Biochemist: The target is the cytotoxic translational repressor of a toxin-antitoxin stability system from Verrucomicrobiota.

Target sequence: MFQLTFSDQSMKALNGLDQLDQLAMMDAFAHLTAESLKNLDGSRLGTVSQKGQRMYRLRAKDYRIYFEVTGSILFARYILAPHSLKDFLVRSHLPLNEDFLEEEEPSFWNYLESLRKE

Starting nanobody, numbered sequentially along the chain: QVQLQESGGGLVQPGGSLRLSCAASGSISSIATVGWYRQAPGKQRELVAAIGSDGGTYYADSVKGRFTISRDNAKNTVYLQMNSLKPEDTAVYYCTALDKVRGAFYWGQGTQVTVSS

Backbone model:
């Protein structure tokens, strides 16, 4: 089993959710294995990257969780609400198909990093 | 630095009852959502019941009306009362806790529940 920890941004996002959404996020992490990280299920689990840095992206209901792995520790760096992702895509004149974000997209990576300050 | 310790598992006949306990080191039970997962052999882990810091509860459909989750914040302990047990309830039961202040999610080591005649 992986140990799960949270950044300030992701903990704040999590605390703003009702109990059922919190449980859905915990449940999405509870089903991750070392095998699932090796054999990414593109429908639930993907990656985002920028210049040799990358994070995994996990779908939990309509939320997206961006996390890093060190040994058996998962660090949830960002939790993105569905409206925030849509707003970014519309504002940036990007396709609403989020799958293209698994390609290197510097504007999205910078957007994620900007969430750290909030 | 929080540890969760389950107890109360064992062998019981169909229709019987068990009470599982999950004791936490530290004050996690007053600020965390605490849950019970179970895993039967060859199956994926499933959420059985959860109780939030506000006392709100969740139950899987398969256990509604038979299982009751409760918490005793003074003892830093969460309980799962399991009544009318069925062979399908046979599994390892894991206590879990979300510490929403420290930003961590903890697992216990599990306790075996076996329901057979």
């Amino acid at each position: 089993m992986f140990q799960l920890t949270f950044s300030d941004q992701s903990m704040k996002a999590l605390n703003g959710l009702d109990q059922l959404d919190q449980l859905a996020m915990m449940d999405a992490f509870a089903h991750l294995t070392a095998e699932s990280l090796k054999n990414l299920d593109g429908s639930r689990l993907g990656t985002v990257s920028q210049k040799g840095q990358r994070m995994y992206r996990l779908r939990a209901k309509d939320y997206r969780i961006y996390f890093e792995v060190t040994g058996s520790i998962l660090f949830a760096r960002y939790i993105l609400a569905p409206h925030s992702l849509k707003d970014f895509l519309v504002r940036s004149h990007l396709p609403l198909n989020e799958d293209f974000l698994e390609e290197e997209e510097p504007s999205f990576w910078n957007y994620l990093e900007s969430l750290r300050k909030e | 630095q929080v540890q969760l310790q389950e107890s109360g598992g064992g062998l019981v006949q169909p229709g019987g009852s068990l009470r599982l306990s999950c004791a936490a080191s530290g004050s996690i039970s007053s600020i965390a959502t605490v849950g019970w997962y179970r895993q039967a052999p060859g199956k994926q882990r499933e959420l059985v019941a959860a109780i939030g810091s506000d006392g709100g509860t969740y139950y899987a459909d398969s256990v509604k009306g038979r299982f009751t989750i409760s918490r005793d914040n003074a003892k830093n302990t969460v309980y799962l009362q399991m009544n009318s047990l069925k062979p399908e309830d046979t599994a390892v039961y894991y206590c879990t806790a979300l510490d929403k202040v420290r930003g961590a999610f903890y697992w216990g080591q599990g306790t075996q529940v076996t329901v057979s005649s």

Structural biologist: All structures and outcomes here are computed predictions, with no binding measured.

Biochemist: Does Y58P, in CDR2, lose or gain affinity relative to the starting design?

Structural biologist: Neither, by the prediction. Proline rests against target L23 as tyrosine does, so that contact apparently needs no aromatic ring here. The starting design remains the current lead.

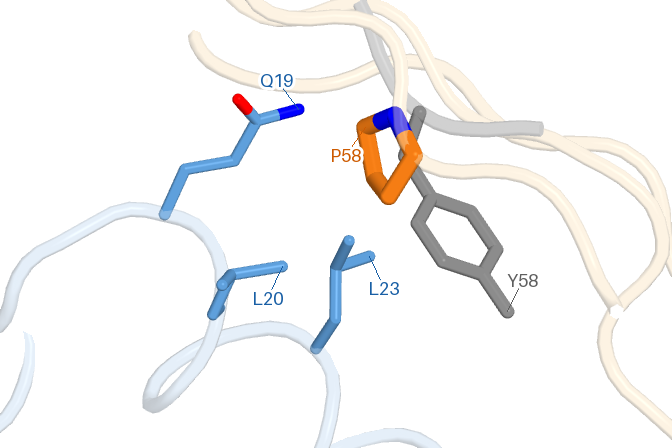
Y58P beside target Q19, L20 and L23, with the old side chain gray, the new one orange and target residues blue. Throughout, dashed lines are the polar contacts of just the one model drawn; the text goes by what most predictions agree on, which may be fewer bonds.

Biochemist: Suppose F105L is present in CDR3. Is this a poorer binder?

Structural biologist: No, it is predicted to be about as good. Leucine keeps the backbone hydrogen bond to target L4 and the nonpolar contacts with L4 and M26. Binder T33 gains a hydrogen bond to target Q22, but Y58 and F105 both stay in the lead.

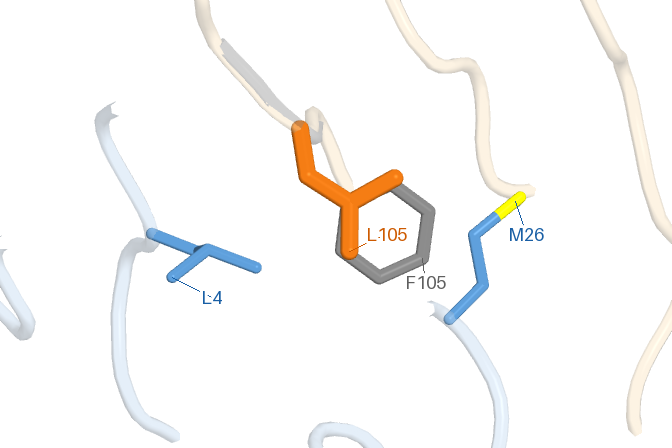
F105L with target L4 and M26.

Biochemist: Would G56W, in CDR2, compromise the hold on the target?

Structural biologist: Unlikely; the predicted hold tightens. Glycine offers only a backbone hydrogen bond to target Q19, whereas tryptophan lies across Q19, L20 and L23. Covering those helical leucines probably outweighs the lost bond. Binder K100 also picks up target M11. This mutant becomes the current lead.

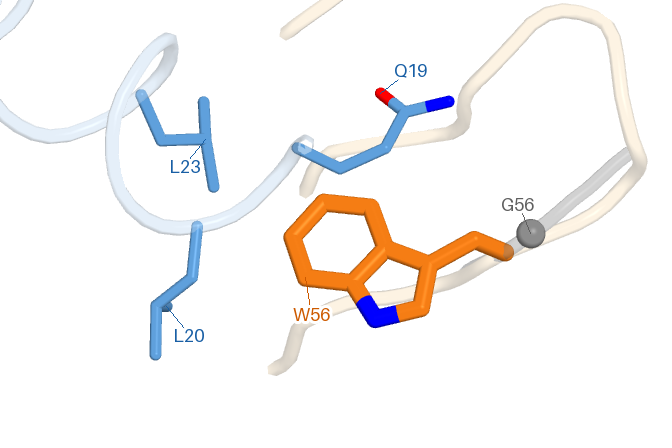
G56W with target Q19, L20 and L23.

Biochemist: Does W56G/K100P/F105L lose or gain affinity against that lead?

Structural biologist: It loses predicted affinity. The tryptophan contacts go, and P100 touches target L14 and N15 but gives up lysine's M11 contact and Q22 hydrogen bond. Binder residues 103 and 105 also lose their backbone bonds to the target strand at F6 and L4. No single replacement can be assigned the blame.

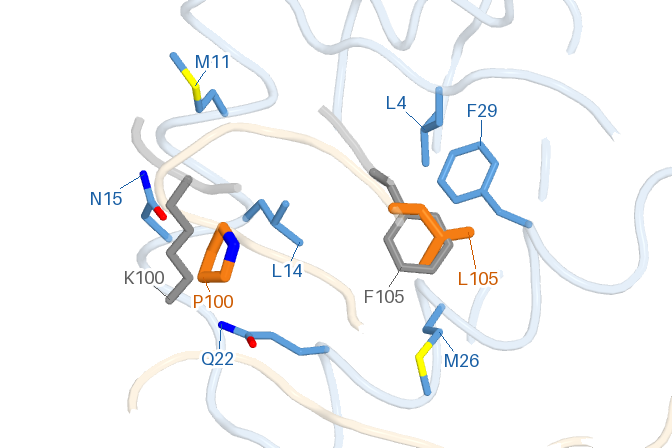
K100P and F105L with target L4, M11, L14, N15, Q22, M26 and F29.

Biochemist: Suppose the lead carries W56H. Does it bind more poorly?

Structural biologist: Yes, in the model. Histidine makes a backbone hydrogen bond to target Q19 but leaves L20 and L23. Its smaller, more polar ring seems unable to cover that patch.

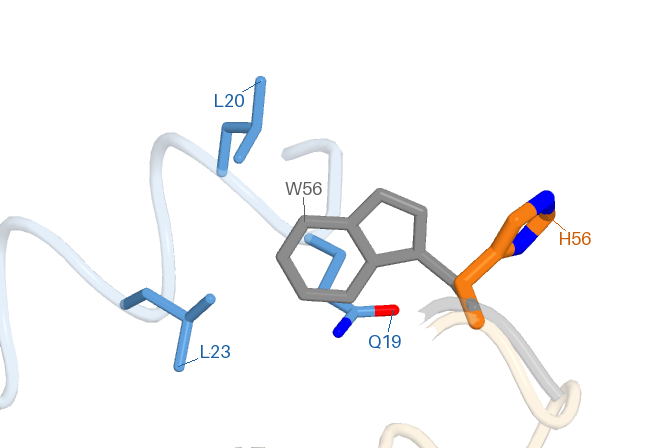
W56H with target Q19, L20 and L23.

Biochemist: Would Y58L compromise the hold?

Structural biologist: Yes, the modelled hold weakens. Leucine still meets target L23, while binder K100 loses target M11. The local contacts don't explain the decline, particularly as proline is tolerated in the starting design.

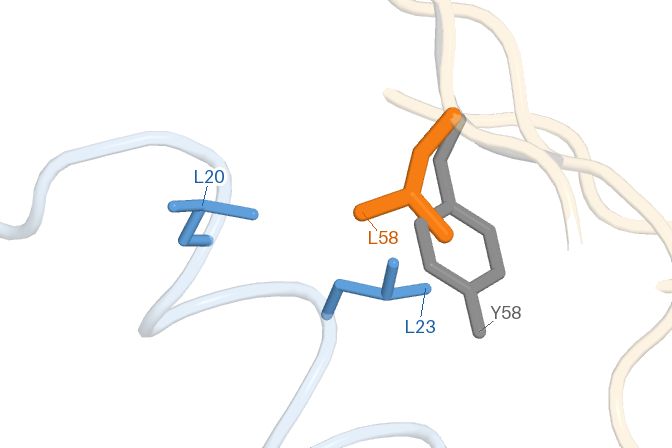
Y58L with target L20 and L23.

Biochemist: Does T33S/A50S/L98W, spanning all three CDRs, lose or gain affinity?

Structural biologist: It is predicted to lose. S33 drops threonine's faint contacts with target Q19, Q22 and L23, while S50 still touches L23. W98 keeps leucine's contacts with target F6 and L14 and adds M26, and binder K100 trades target M11 for a backbone bond to N15. The cause isn't isolated, but a wider reach at 98 is no guarantee of improvement.

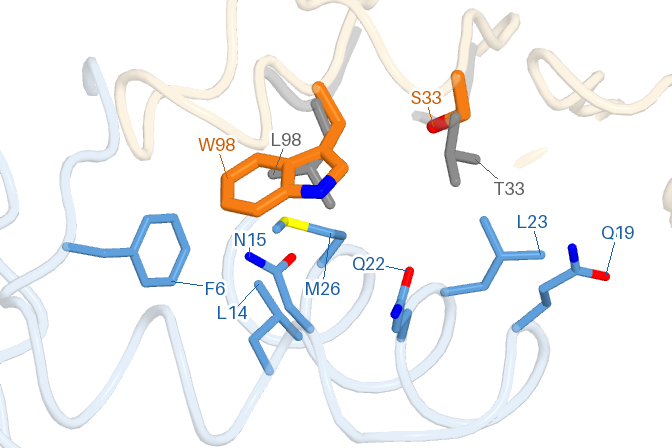
L98W and T33S with target F6, L14, N15, Q19, Q22, L23 and M26.

Biochemist: Suppose T33V is present in CDR1. Is the binder poorer?

Structural biologist: Yes, poorer by the prediction. Valine only grazes target Q22 and L23, losing the brush with Q19, and binder K100 again loses target M11. Removing a hydroxyl beside glutamines may be unfavorable, though such faint contacts are thin evidence.

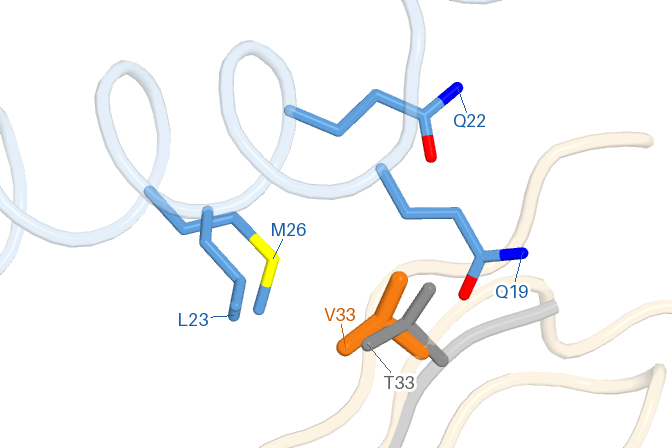
T33V with target Q19, Q22, L23 and M26.

Biochemist: Would D54Y, in CDR2, compromise the hold?

Structural biologist: Yes, the predicted hold is far weaker. Aspartate hydrogen-bonds to target Q19, which tyrosine hardly reaches, and binder K100 loses target M11. A short polar group seems to suit the glutamine's amide better than this bulky ring does.

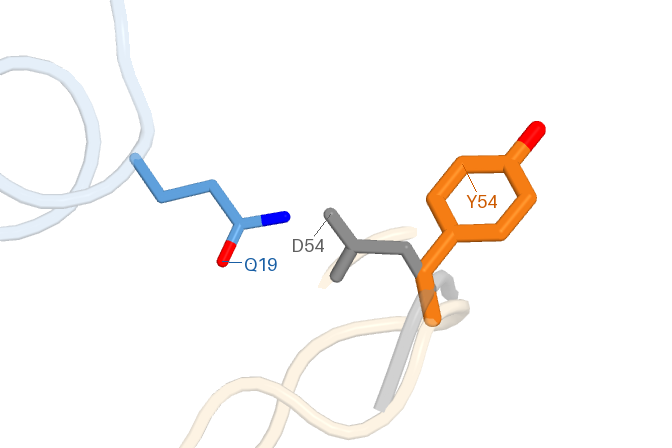
D54Y with target Q19.

Biochemist: Does G103A, in CDR3, lose or gain affinity?

Structural biologist: It gains predicted affinity. The backbone bond to target F6 survives, and the new methyl group nestles against F6 and M11. It plausibly fills a small nonpolar gap and may steady the loop. The current lead is now G56W/G103A.

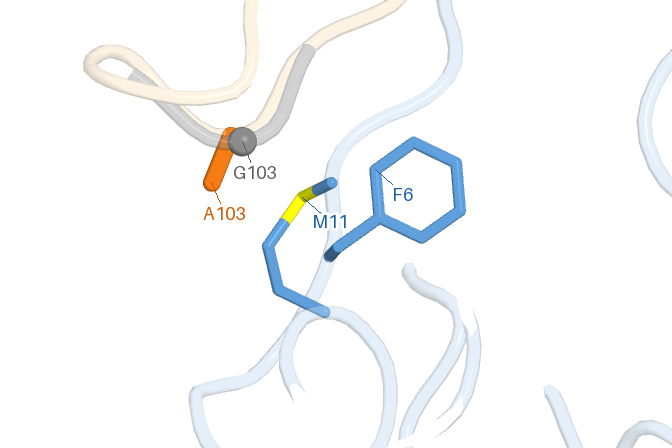
G103A with target F6 and M11.

Biochemist: Suppose L98G is added in CDR3. Does the binder become poorer?

Structural biologist: Yes, much poorer in the model. Leucine sits against target F6 and L14, while glycine makes no lasting contact, presumably leaving a hollow over hydrophobic surface.

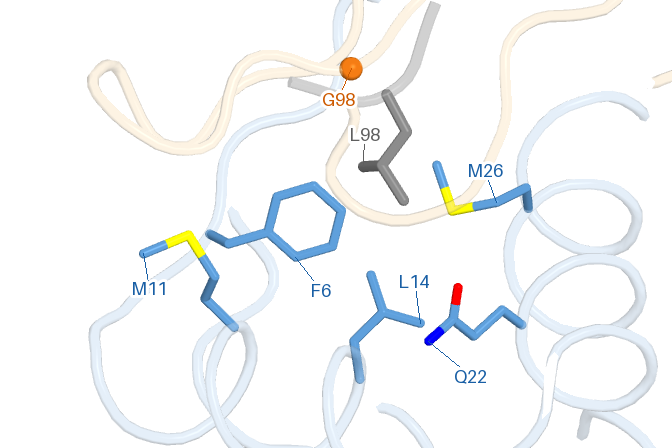
L98G with target F6, M11, L14, Q22 and M26.

Biochemist: Would F105I compromise the hold?

Structural biologist: Unlikely; the predicted hold stays about the same. Isoleucine preserves the backbone bond to target L4 and the contacts with L4 and M26, and adds F6. Binder T33 also reaches target M26. This site seems to accept several hydrophobic shapes, and the lead keeps F105.

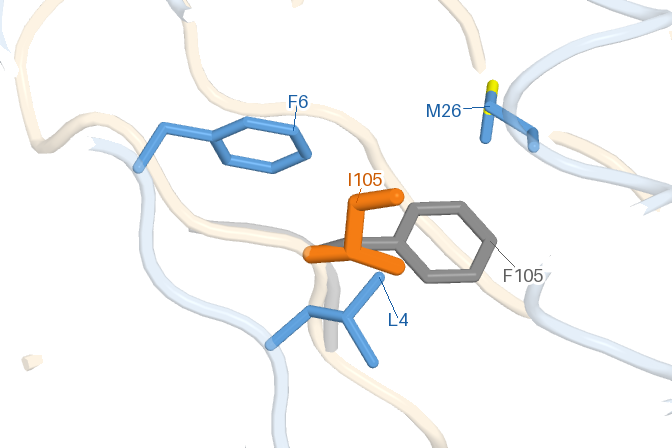
F105I with target L4, F6 and M26.

Biochemist: Does A103L lose or gain affinity?

Structural biologist: Neither, as computed. Leucine makes the same backbone bond to target F6 and touches F6 and M11, just as alanine does. A methyl group appears sufficient, and A103 stays.

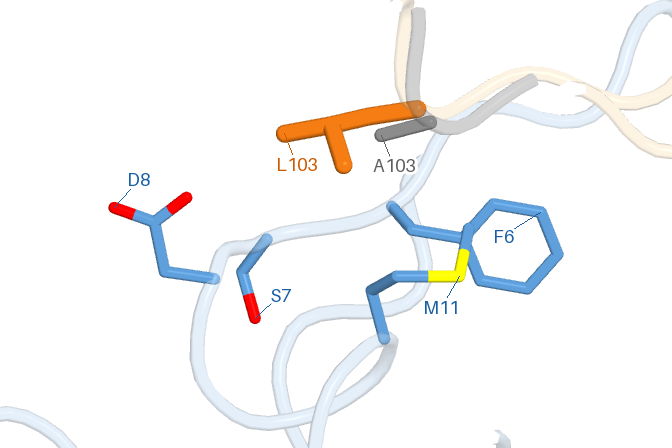
A103L with target F6, S7, D8 and M11.

Biochemist: Suppose L98R is present. Is that a poorer binder?

Structural biologist: Yes, it is predicted to be. Arginine keeps target L14, reaches M26 and hydrogen-bonds to N15 and Q22, but loses F6. The new bonds probably cannot repay losing that contact and putting a charge in nonpolar surroundings.

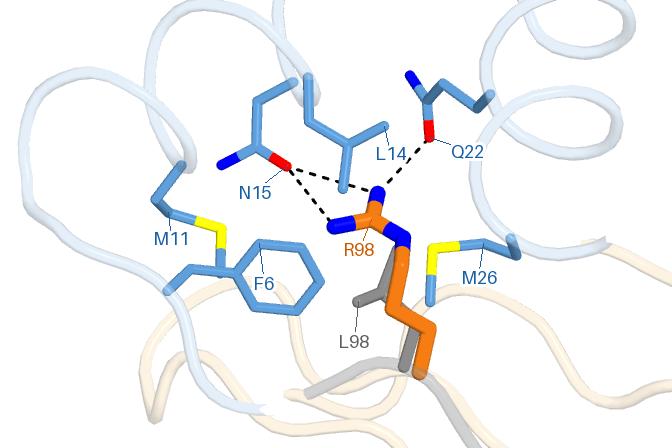
L98R with target F6, M11, L14, N15, Q22 and M26.

Biochemist: Would D54Y/Y58Q/F105Y compromise the hold?

Structural biologist: Yes, the computed hold loosens. Y54 loses the hydrogen bond to target Q19, Q58 still touches L23, and Y105 retains phenylalanine's contacts while adding F6. D54Y is the natural suspect given its effect alone, but this mutant doesn't separate the replacements.

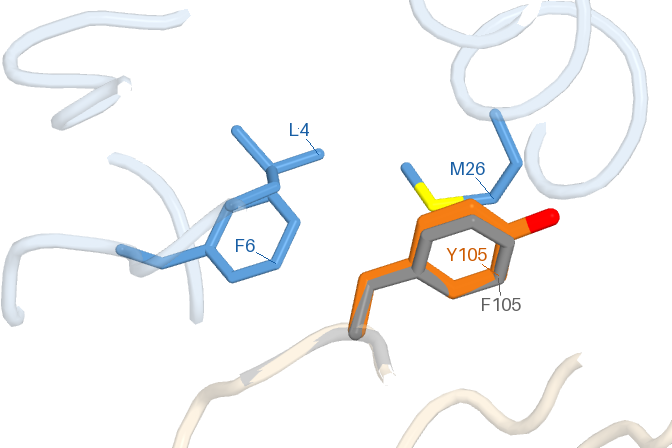
F105Y with target L4, F6 and M26.

Biochemist: Does A104Y, in CDR3, lose or gain affinity?

Structural biologist: Neither is predicted. Alanine skims target L4, T5 and F6, whereas tyrosine settles on T5. Meanwhile binder A103 loses target M11, so the changes may cancel. The lead keeps A104.

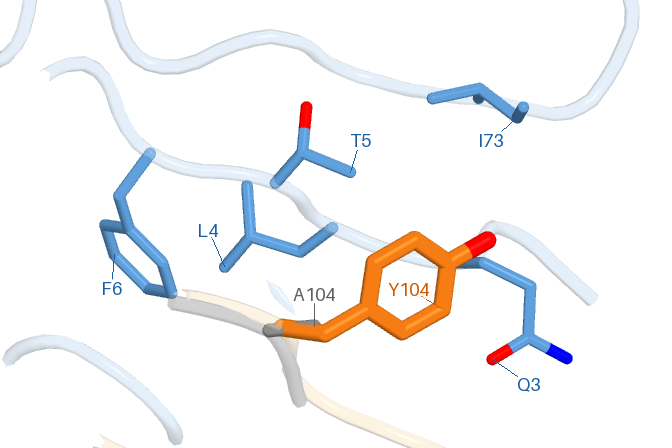
A104Y with target Q3, L4, T5, F6 and I73.

Biochemist: Suppose W56H is made now, with A103 in place. Is the binder poorer?

Structural biologist: Yes, again poorer in the prediction. Histidine only brushes target Q19 and abandons L20 and L23, although binder L98 gains target M11. Both backgrounds favor the larger, less polar ring.

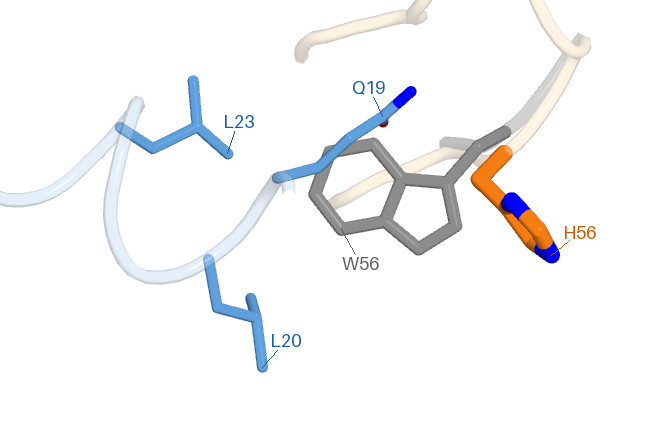
W56H with target Q19, L20 and L23.

Biochemist: Would T33R/G52S/K100N compromise the hold?

Structural biologist: Unlikely; it is expected to tighten. Where threonine only grazes the helix, R33 hydrogen-bonds to target Q19 and Q22 and lies along Q22 and L23. S52 bonds to Q19, where glycine has no stable contact, and N100 exchanges lysine's M11 contact for a bond to N15.

Elsewhere, binder Y58 gains target L20 and binder L98 gains M11. Binder Y37 and D54 lose their bonds to target D27 and Q19, respectively, and binder A50 leaves L23. Better pairing with the target's amides may explain the gain, but the credit belongs to the set, which all enters the current lead.

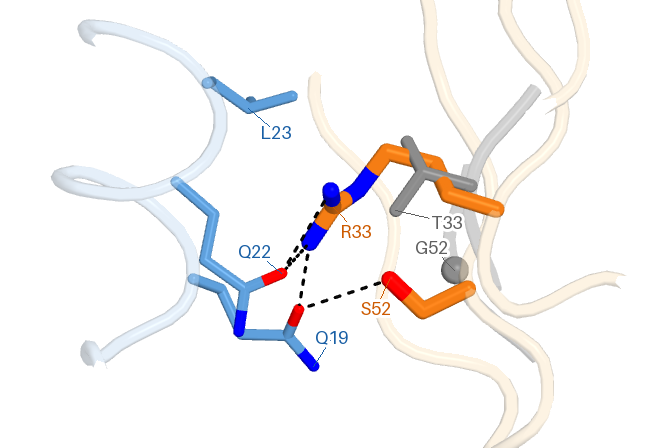
T33R and G52S with target Q19, Q22 and L23.

Biochemist: Does D99G, in CDR3, lose or gain affinity?

Structural biologist: It loses predicted affinity. Aspartate only skims target M11, and glycine has no lasting contact. Yet binder L98 loses M11 and binder N100 loses its bond to target N15, although binder Y37 regains target D27. D99 may help by holding its neighbors in position, so it stays.

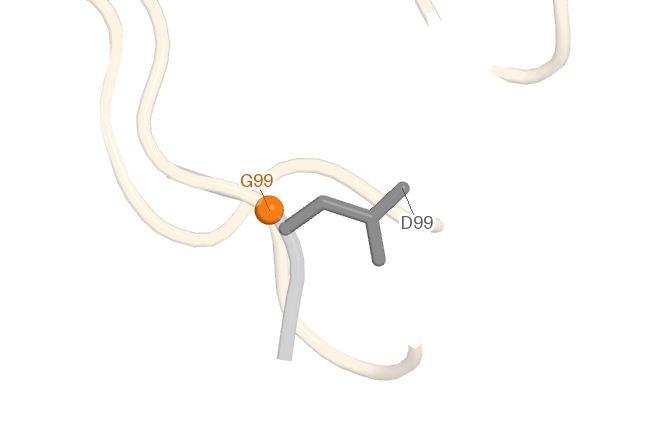
D99G, with no target residue close enough to be drawn.

Biochemist: Which design is best overall?

Structural biologist: T33R/G52S/G56W/K100N/G103A, which is predicted to be far better than the start and has a confidently modelled interface.

Final sequence: QVQLQESGGGLVQPGGSLRLSCAASGSISSIARVGWYRQAPGKQRELVAAISSDGWTYYADSVKGRFTISRDNAKNTVYLQMNSLKPEDTAVYYCTALDNVRAAFYWGQGTQVTVSS

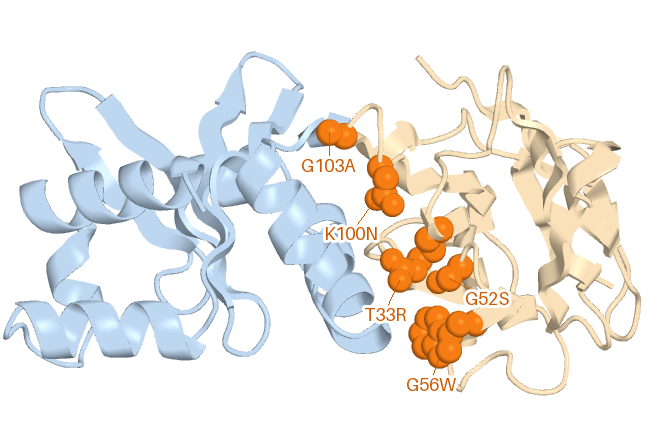
The whole final complex, with the target pale blue, the binder pale orange and side chains that differ from the start as orange spheres.

Biochemist: What does this target want from a binder?

Structural biologist: The predictions favor hydrophobic cover with hydrogen bonds alongside. CDR3 pairs its backbone with the target strand at L4 and F6. Leucine suits binder position 98, against target F6, M11 and L14. Alanine is enough at 103, and 105 takes phenylalanine, leucine or isoleucine against target L4 and M26.

On the helix, they favor tryptophan at binder 56 over target L20 and L23, with Y58 beside it. Binder R33, S52 and N100, supported only as a group, supply polar partners for target Q19, Q22 and N15. Framework residues Y37, Q44, R45, L47, Y94 and W107 contact target M1, L23, A30 and H31, though no replacement probes them.

The predictions argue against glycine or arginine at binder 98, histidine or glycine at 56, tyrosine at 54, valine at 33, leucine at 58 and glycine at 99. Extra bulk at 103 or 104 brings no predicted gain.